How can a small binder grip a surface where nonpolar side chains lie among acidic groups and exposed loop backbone? It must cover the greasy patches while giving the polar atoms it buries new partners in place of water. The target here is a gamma-glutamylcyclotransferase AIG2-like domain-containing protein from Actinomycetes.

Target sequence: MSELLFSYGTLRQSGVQQALFGRAVPTVADVLPGYRVDVVVITDPEVIAQSGSDRHPILRRGADGDAVDGACLELTPDELAAADAYEVDDYVRVAVTLGSGRNAWVYVAGEDAA

Starting minibinder, 72 residues: SQELHRRAMAAFLEALDEVKARHGGRIRRNAKGMERMREIVRAKMRAKGLTSPEAYANAERILDVHFGVPPH

Predicted structure:
């Protein structure tokens, strides 16, 4: 049984997929309506130095007409659990319906999970 | 190999569980935190007999991504 995960970030890259899943995962382009990509600005210099970025992307509810381009990964339940553990506690996985009509999971900020 | 990755990932997930179970403690997402997490992961790997260079390389890739920009 497989699960769909919609990615708007680096989960689409084979290097990240190899690290998390030990394999390249085929991706299928799709769109998530009603959301927009925002950034969390990181101010801790030590976190910035370790991560290589002072801007970390995050999905947030947007206006009607907003949409986020991304791609779906078909993951096993074990792979999805690994992705959950890999994401820090500030992000949660929620169910959405994509522009294609497919149902998928996506990571959002914890305050947007309601 | 995928099997070595699976075993290294299992060790990493056990290390995360240990950090979370220890009084709500968190590994800070800085260089010291990454080094501390590496120590815990490698200890679990040694206990499983995962001491080859390939196994350590798998663990390093996992750590590099975990301490980078969240992948989403």
């Amino acid at each position: 049984m497989s699960e769909l995960l919609f990615s708007y970030g680096t989960l689409r890259q084979s290097g990240v997929q190899q690290a998390l899943f030990g394999r390249a995962v085929p991706t299928v382009a799709d769109v998530l309506p009603g959301y927009r990509v925002d950034v969390v600005v990181i101010t801790d210099p030590e976190v910035i130095a370790q991560s290589g970025s002072d801007r970390h992307p995050i999905l947030r509810r947007g206006a009607d007409g907003d949409a986020v381009d991304g791609a779906c990964l078909e993951l096993t339940p074990d792979e999805l659990a690994a992705a959950d553990a890999y994401e820090v506690d500030d992000y949660v996985r929620v169910a959405v319906t994509l522009g294609s009509g497919r149902n998928a999971w996506v990571y959002v900020a914890g305050e947007d999970a309601a | 190999s995928q099997e070595l990755h699976r075993r290294a990932m299992a060790a990493f997930l056990e290390a995360l569980d240990e950090v979370k179970a220890r009084h709500g403690g968190r590994i800070r997402r800085n260089a010291k935190g990454m080094e501390r997490m590496r120590e815990i992961v490698r200890a679990k790997m040694r206990a499983k007999g995962l001491t080859s260079p390939e196994a350590y390389a798998n663990a390093e890739r996992i750590l590099d991504v975990h301490f980078g920009v969240p992948p989403h």

All structures and binding outcomes below are computational estimates, and none has been measured. Each design is built on, and compared with, the best so far, called the working design. Residues belong to the binder unless marked as the target's.

## Design 1

Q: What does L13I + H72T do to the starting design?

A: It is predicted to bind far better and becomes the working design. In helix 1, L13 only grazes target A85, whereas I13 packs against target A81. At the C-terminus, T72 gives up histidine's hydrogen bonds, including those to target S7 and E87, and pairs its backbone with target G9 and T10. Either substitution could supply the gain.

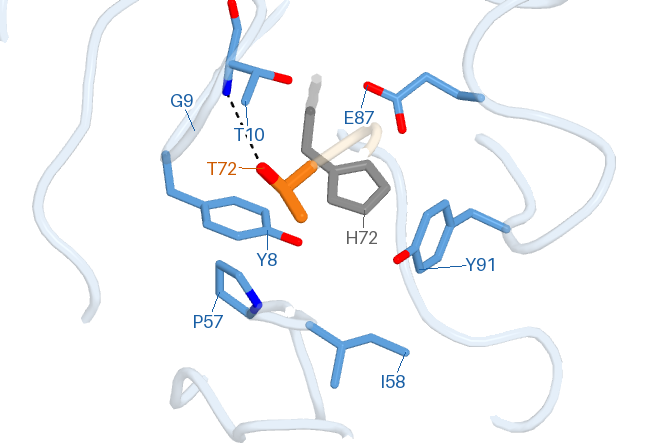
H72T, with the old side chain in gray, the new one in orange, and target residues including G9, T10 and E87 in blue. The close-ups each come from a single predicted structure, whose polar contacts are dashed; the discussion ignores those that don't recur across predictions.

## Design 2

Q: How does K20H + F67V fare?

A: The pair is computed to be strongly unfavorable. K20 in helix 1 forms a salt bridge with target D89, which the shorter, mostly neutral histidine reduces to a hydrogen bond. That lost charge pairing may outweigh V67's closer contact with target Q50.

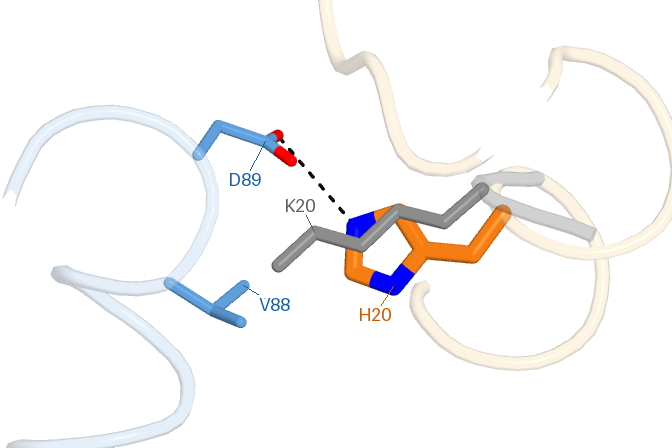
K20H beside target V88 and D89.

## Design 3

Q: What follows from I27V + N30T + T72H?

A: This design is predicted to bind worse. In the loop after helix 1, V27 loses a faint contact with target D89, and T30 lies against target E46 and V47 without asparagine's hydrogen bond to the glutamate. H72 resumes its starting contacts, leaving target T10 for S7 and E87. The cost cannot be assigned to one substitution.

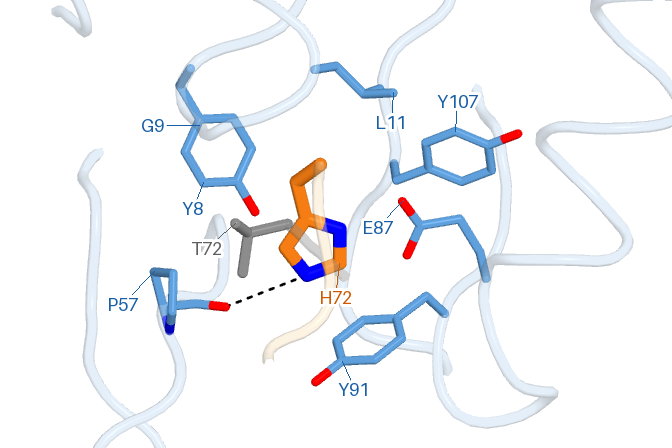
T72H among target Y8, P57, E87 and Y91.

## Design 4

Q: And I27V + M34Q + T72H?

A: These are predicted to destabilize the complex greatly. Q34 in helix 2 gains a hydrogen bond to target Q50, V27 loses touch with the target, and H72 bonds to both target S7 and T10. Losses elsewhere may matter more: R29 releases the backbone of target Y86, and V69 leaves target T10 and V16.

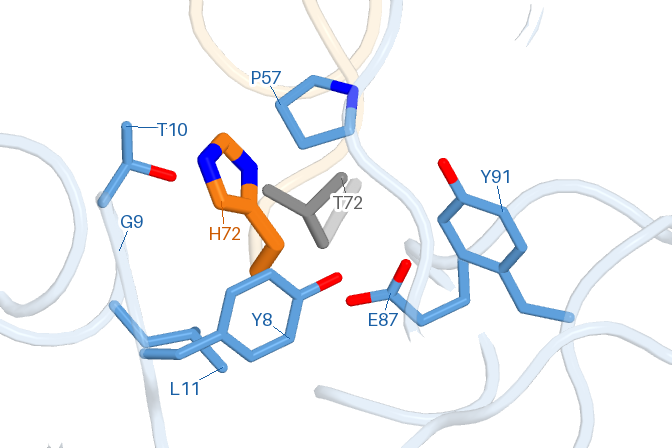
T72H with target Y8, G9, T10 and L11.

## Design 5

Q: What happens with H5Y + I13F + H66Y?

A: Binding is predicted to be far worse. In the working design, H5 nestles against target A19 through G22, I13 meets target A81, and H66 skims target A85 and Y86. Larger rings may crowd these spots, but the binder cannot be placed reliably, so its new contacts are unknown.

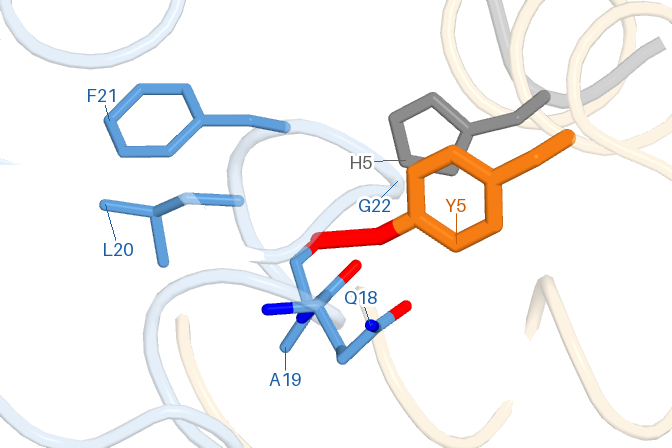
H5Y near target Q18 through G22.

## Design 6

Q: What is the effect of I13V + F67Y?

A: It is computed to be highly unfavorable. Valine shortens the side chain resting on target A81, and tyrosine adds a hydroxyl to helix 3 near target Q50. No dependable bound arrangement emerges, leaving the cause open.

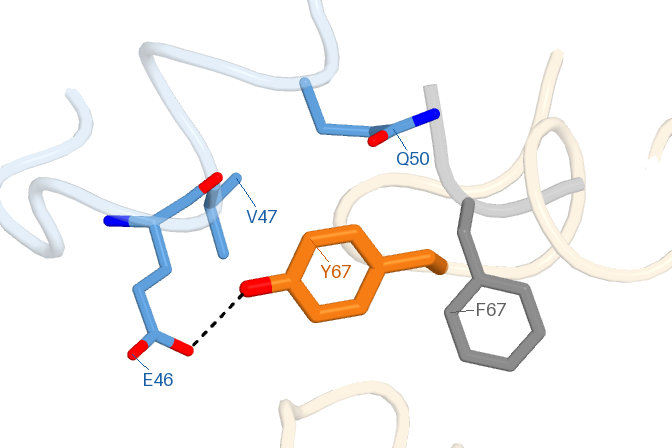
F67Y near target E46, V47 and Q50.

## Design 7

Q: How does I27G + A31G compare?

A: It is predicted to bind worse. G31 in helix 2 gains a backbone hydrogen bond to target Q50, but G27 has no lasting contact and V69 slips off target V16. Two glycines may make this stretch floppier and costlier to order.

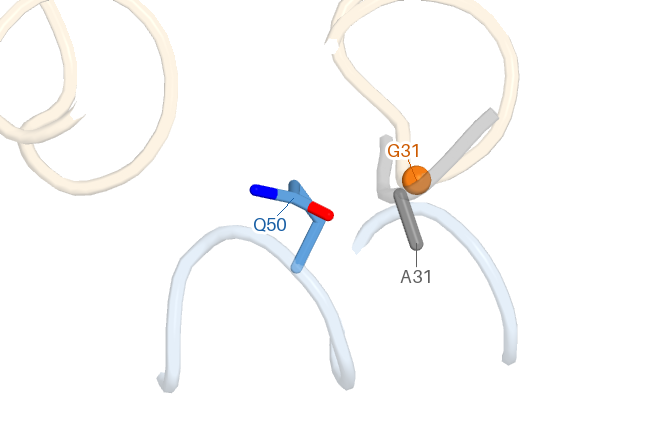
A31G beside target Q50.

## Design 8

Q: What comes of G68E + V69F?

A: The pair is predicted to destabilize the complex. E68, like glycine, only brushes target Q50 and S51. In the C-terminal tail, F69 keeps valine's contact with target T10 but loses target V16 and the backbone hydrogen bond to target Y86. The ring may be too bulky there.

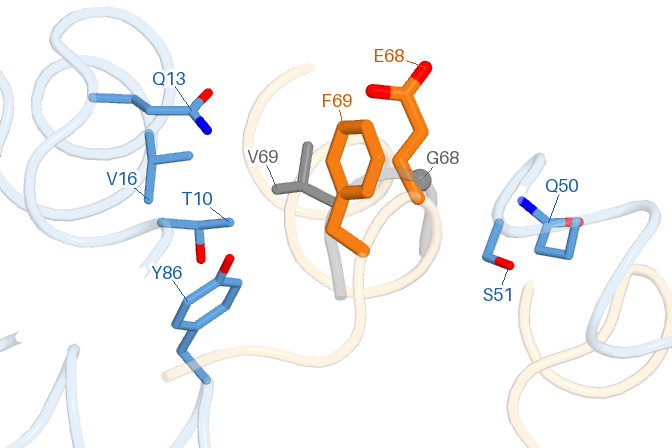
G68E + V69F with target T10, V16, Q50 and Y86.

## Design 9

Q: What does Q2N + H5A do?

A: The result is predicted to bind much worse. Early in helix 1, Q2 touches target G22, while H5 covers the neighboring residues and hydrogen-bonds to the backbone of target A19. Alanine has neither a ring nor a polar side chain, so an anchor is plausibly lost, although the new complex is too uncertain to inspect.

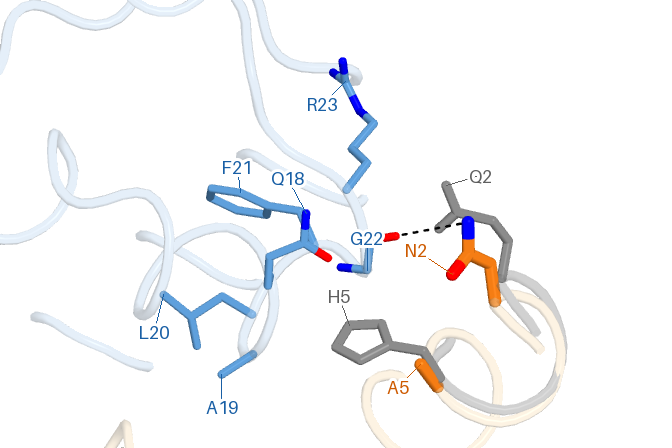
Q2N + H5A along target Q18 through R23.

## Design 10

Q: How about I27Y + F67Y + P71L?

A: The combination is computed to be unfavorable. Y27 finds no steady partner, and Y67 settles against target Q50. L71 reaches target L11 and L20 but forfeits proline's packing and backbone hydrogen bond with target Y91. Proline's rigidity may help position the tail.

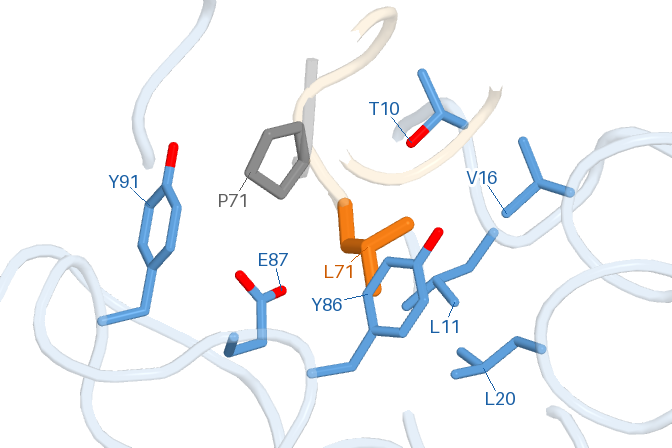
P71L among target L11, L20, Y86 and Y91.

## Design 11

Q: What results from M34H + P70N?

A: Predicted binding is worse. H34 adds a hydrogen bond to target Q50, which methionine merely grazes. However, P70 packs against target S51 and H56 and bonds through its backbone to target T10 and Y86, whereas N70 makes only glancing contacts. A looser tail is a possible explanation.

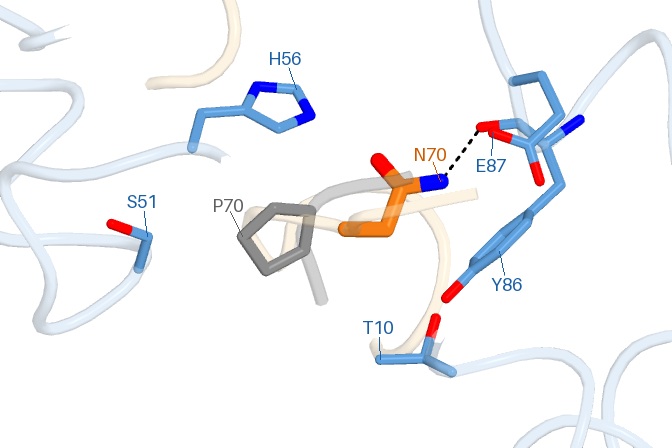
P70N with target T10, S51, H56 and Y86.

## Design 12

Q: How does I27V + T72G fare?

A: It is predicted to stabilize the complex and becomes the working design. V27, like isoleucine, hardly reaches target D89. G72 keeps the backbone pairing with target T10 but sheds threonine's packing against target Y8 and P57. These contacts do not explain the gain.

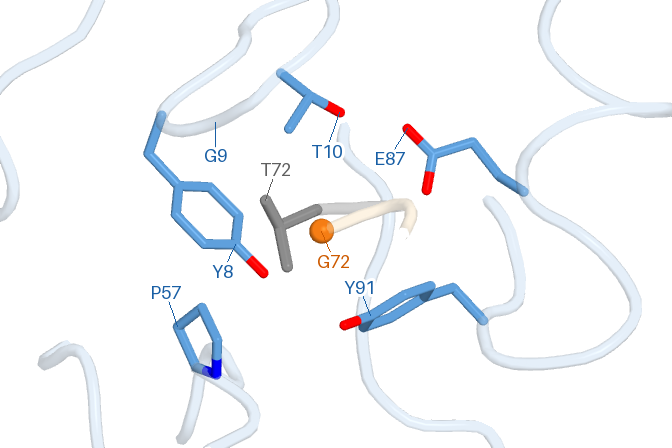
T72G beside target Y8, T10 and P57.

## Design 13

Q: What happens with R61I + I62L + G72L?

A: The set is computed to be unfavorable. In helix 3, I61 still meets target A19, and L62 gains contacts with target L20 and Y86. L72 exchanges target T10 for S7, Y8 and G9, and lies against target Y91 and Y107. The binder shifts, and H5 loses its hydrogen bond and some packing, which may outweigh the additions.

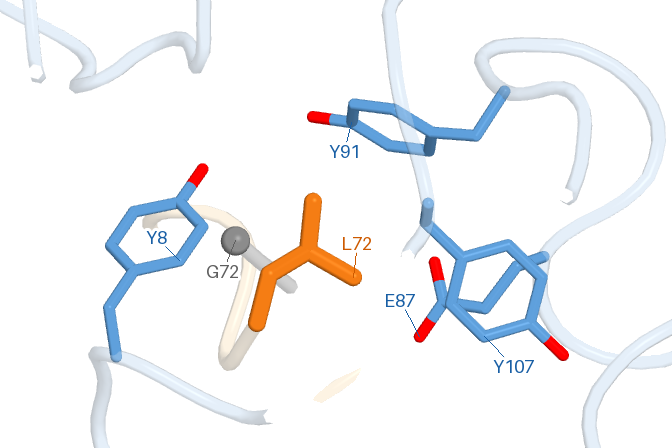
G72L among target Y8, E87, Y91 and Y107.

## Design 14

Q: What is the effect of H66S + G72A?

A: This design is predicted to bind far worse. S66 in helix 3, like histidine, touches the target only lightly. A72 trades the backbone bond to target T10 for bonds to target S7, G9 and E87, while V69 leaves target V16. A displaced tail may be responsible.

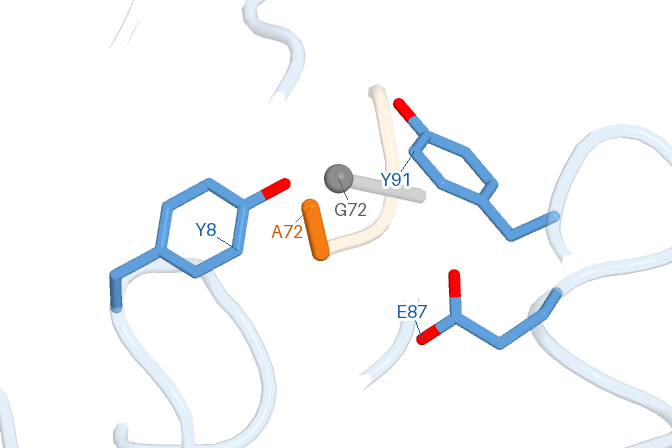
G72A with target Y8, E87 and Y91.

## Design 15

Q: What comes of G33D + D64S + G72H?

A: The set is computed to be favorable and gives the new working design. Positions 33 and 64, in helices 2 and 3, have no stable target contact before or after. H72 keeps glycine's backbone pairing with target T10 and adds packing against target T10 and P57. That fit may help, though the other substitutions could act indirectly.

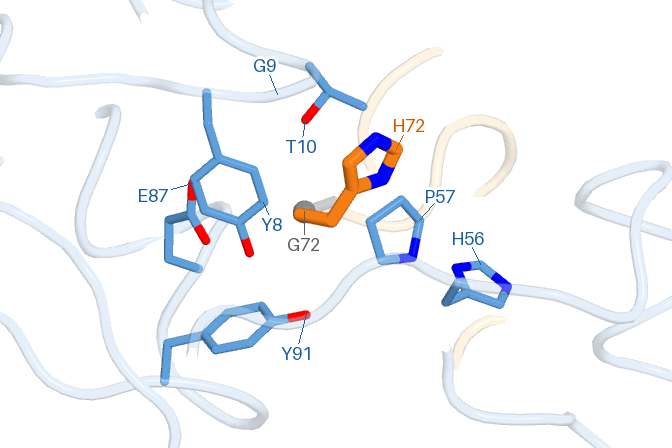
G72H near target Y8, T10, H56 and P57.

## Design 16

Q: How does A8I + R61M + V69T compare?

A: It is predicted to destabilize the complex severely. Position 8 in helix 1 stays off the interface, and M61 covers target Q18 and A19 as arginine does. T69 abandons target T10, V16 and Y86 for H56, and P71 loses target Y91. Threonine resembles valine in shape, so its hydroxyl may be the mismatch.

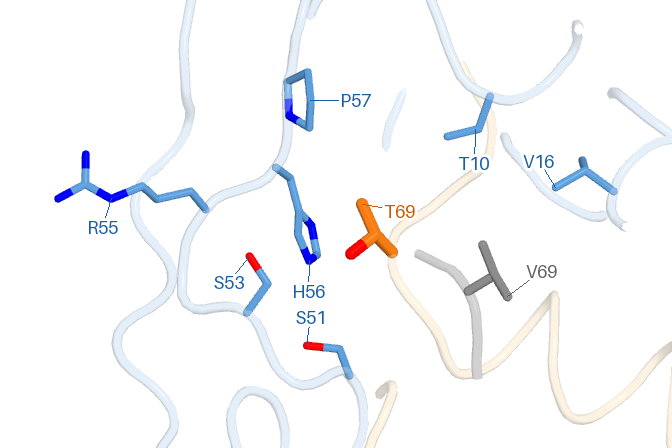
V69T with target T10, V16 and H56.

## What the target wants

The best overall is design 15, predicted to bind far better than the start. It carries L13I + I27V + G33D + D64S, with position 72 back at histidine.

Final sequence: SQELHRRAMAAFIEALDEVKARHGGRVRRNAKDMERMREIVRAKMRAKGLTSPEAYANAERILSVHFGVPPH

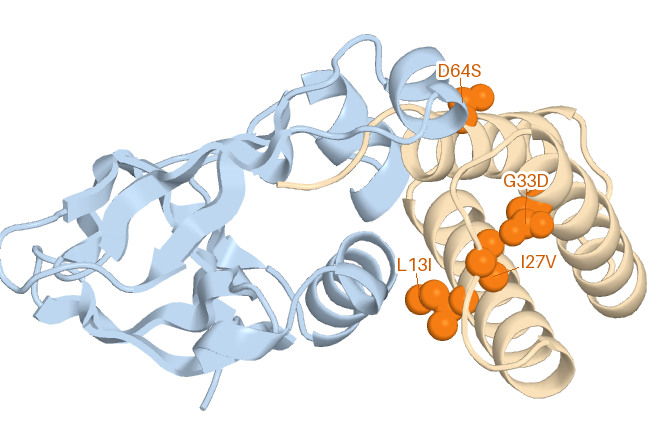
The final complex, with the target pale blue, the binder pale orange, and side chains that differ from the start as orange spheres.

The predictions favor a helix 1 with histidine at position 5, bonding to the backbone of target A19, and nonpolar M9 and L16 covering target L20, A82 and A85. Isoleucine at 13 accompanies the largest gain. Positive side chains complement the acids: R6, K20 and R29 pair with target D78, D89 and D90, respectively. From helix 3, R61 and V65 cover the area around target A19.

In the tail, the predictions favor a compact, nonpolar valine at 69 and prolines at 70 and 71. At 72, placement seems to matter more than identity: every improved design pairs this backbone with target T10 without bonding to target S7.

Because the substitutions come in groups, the cautions are inferences. The predictions argue against replacing H5, removing the charge at 20, putting glycines at 27 and 31, making 69 bulky or polar, and gaining contact with target Q50 at the expense of the tail's grip.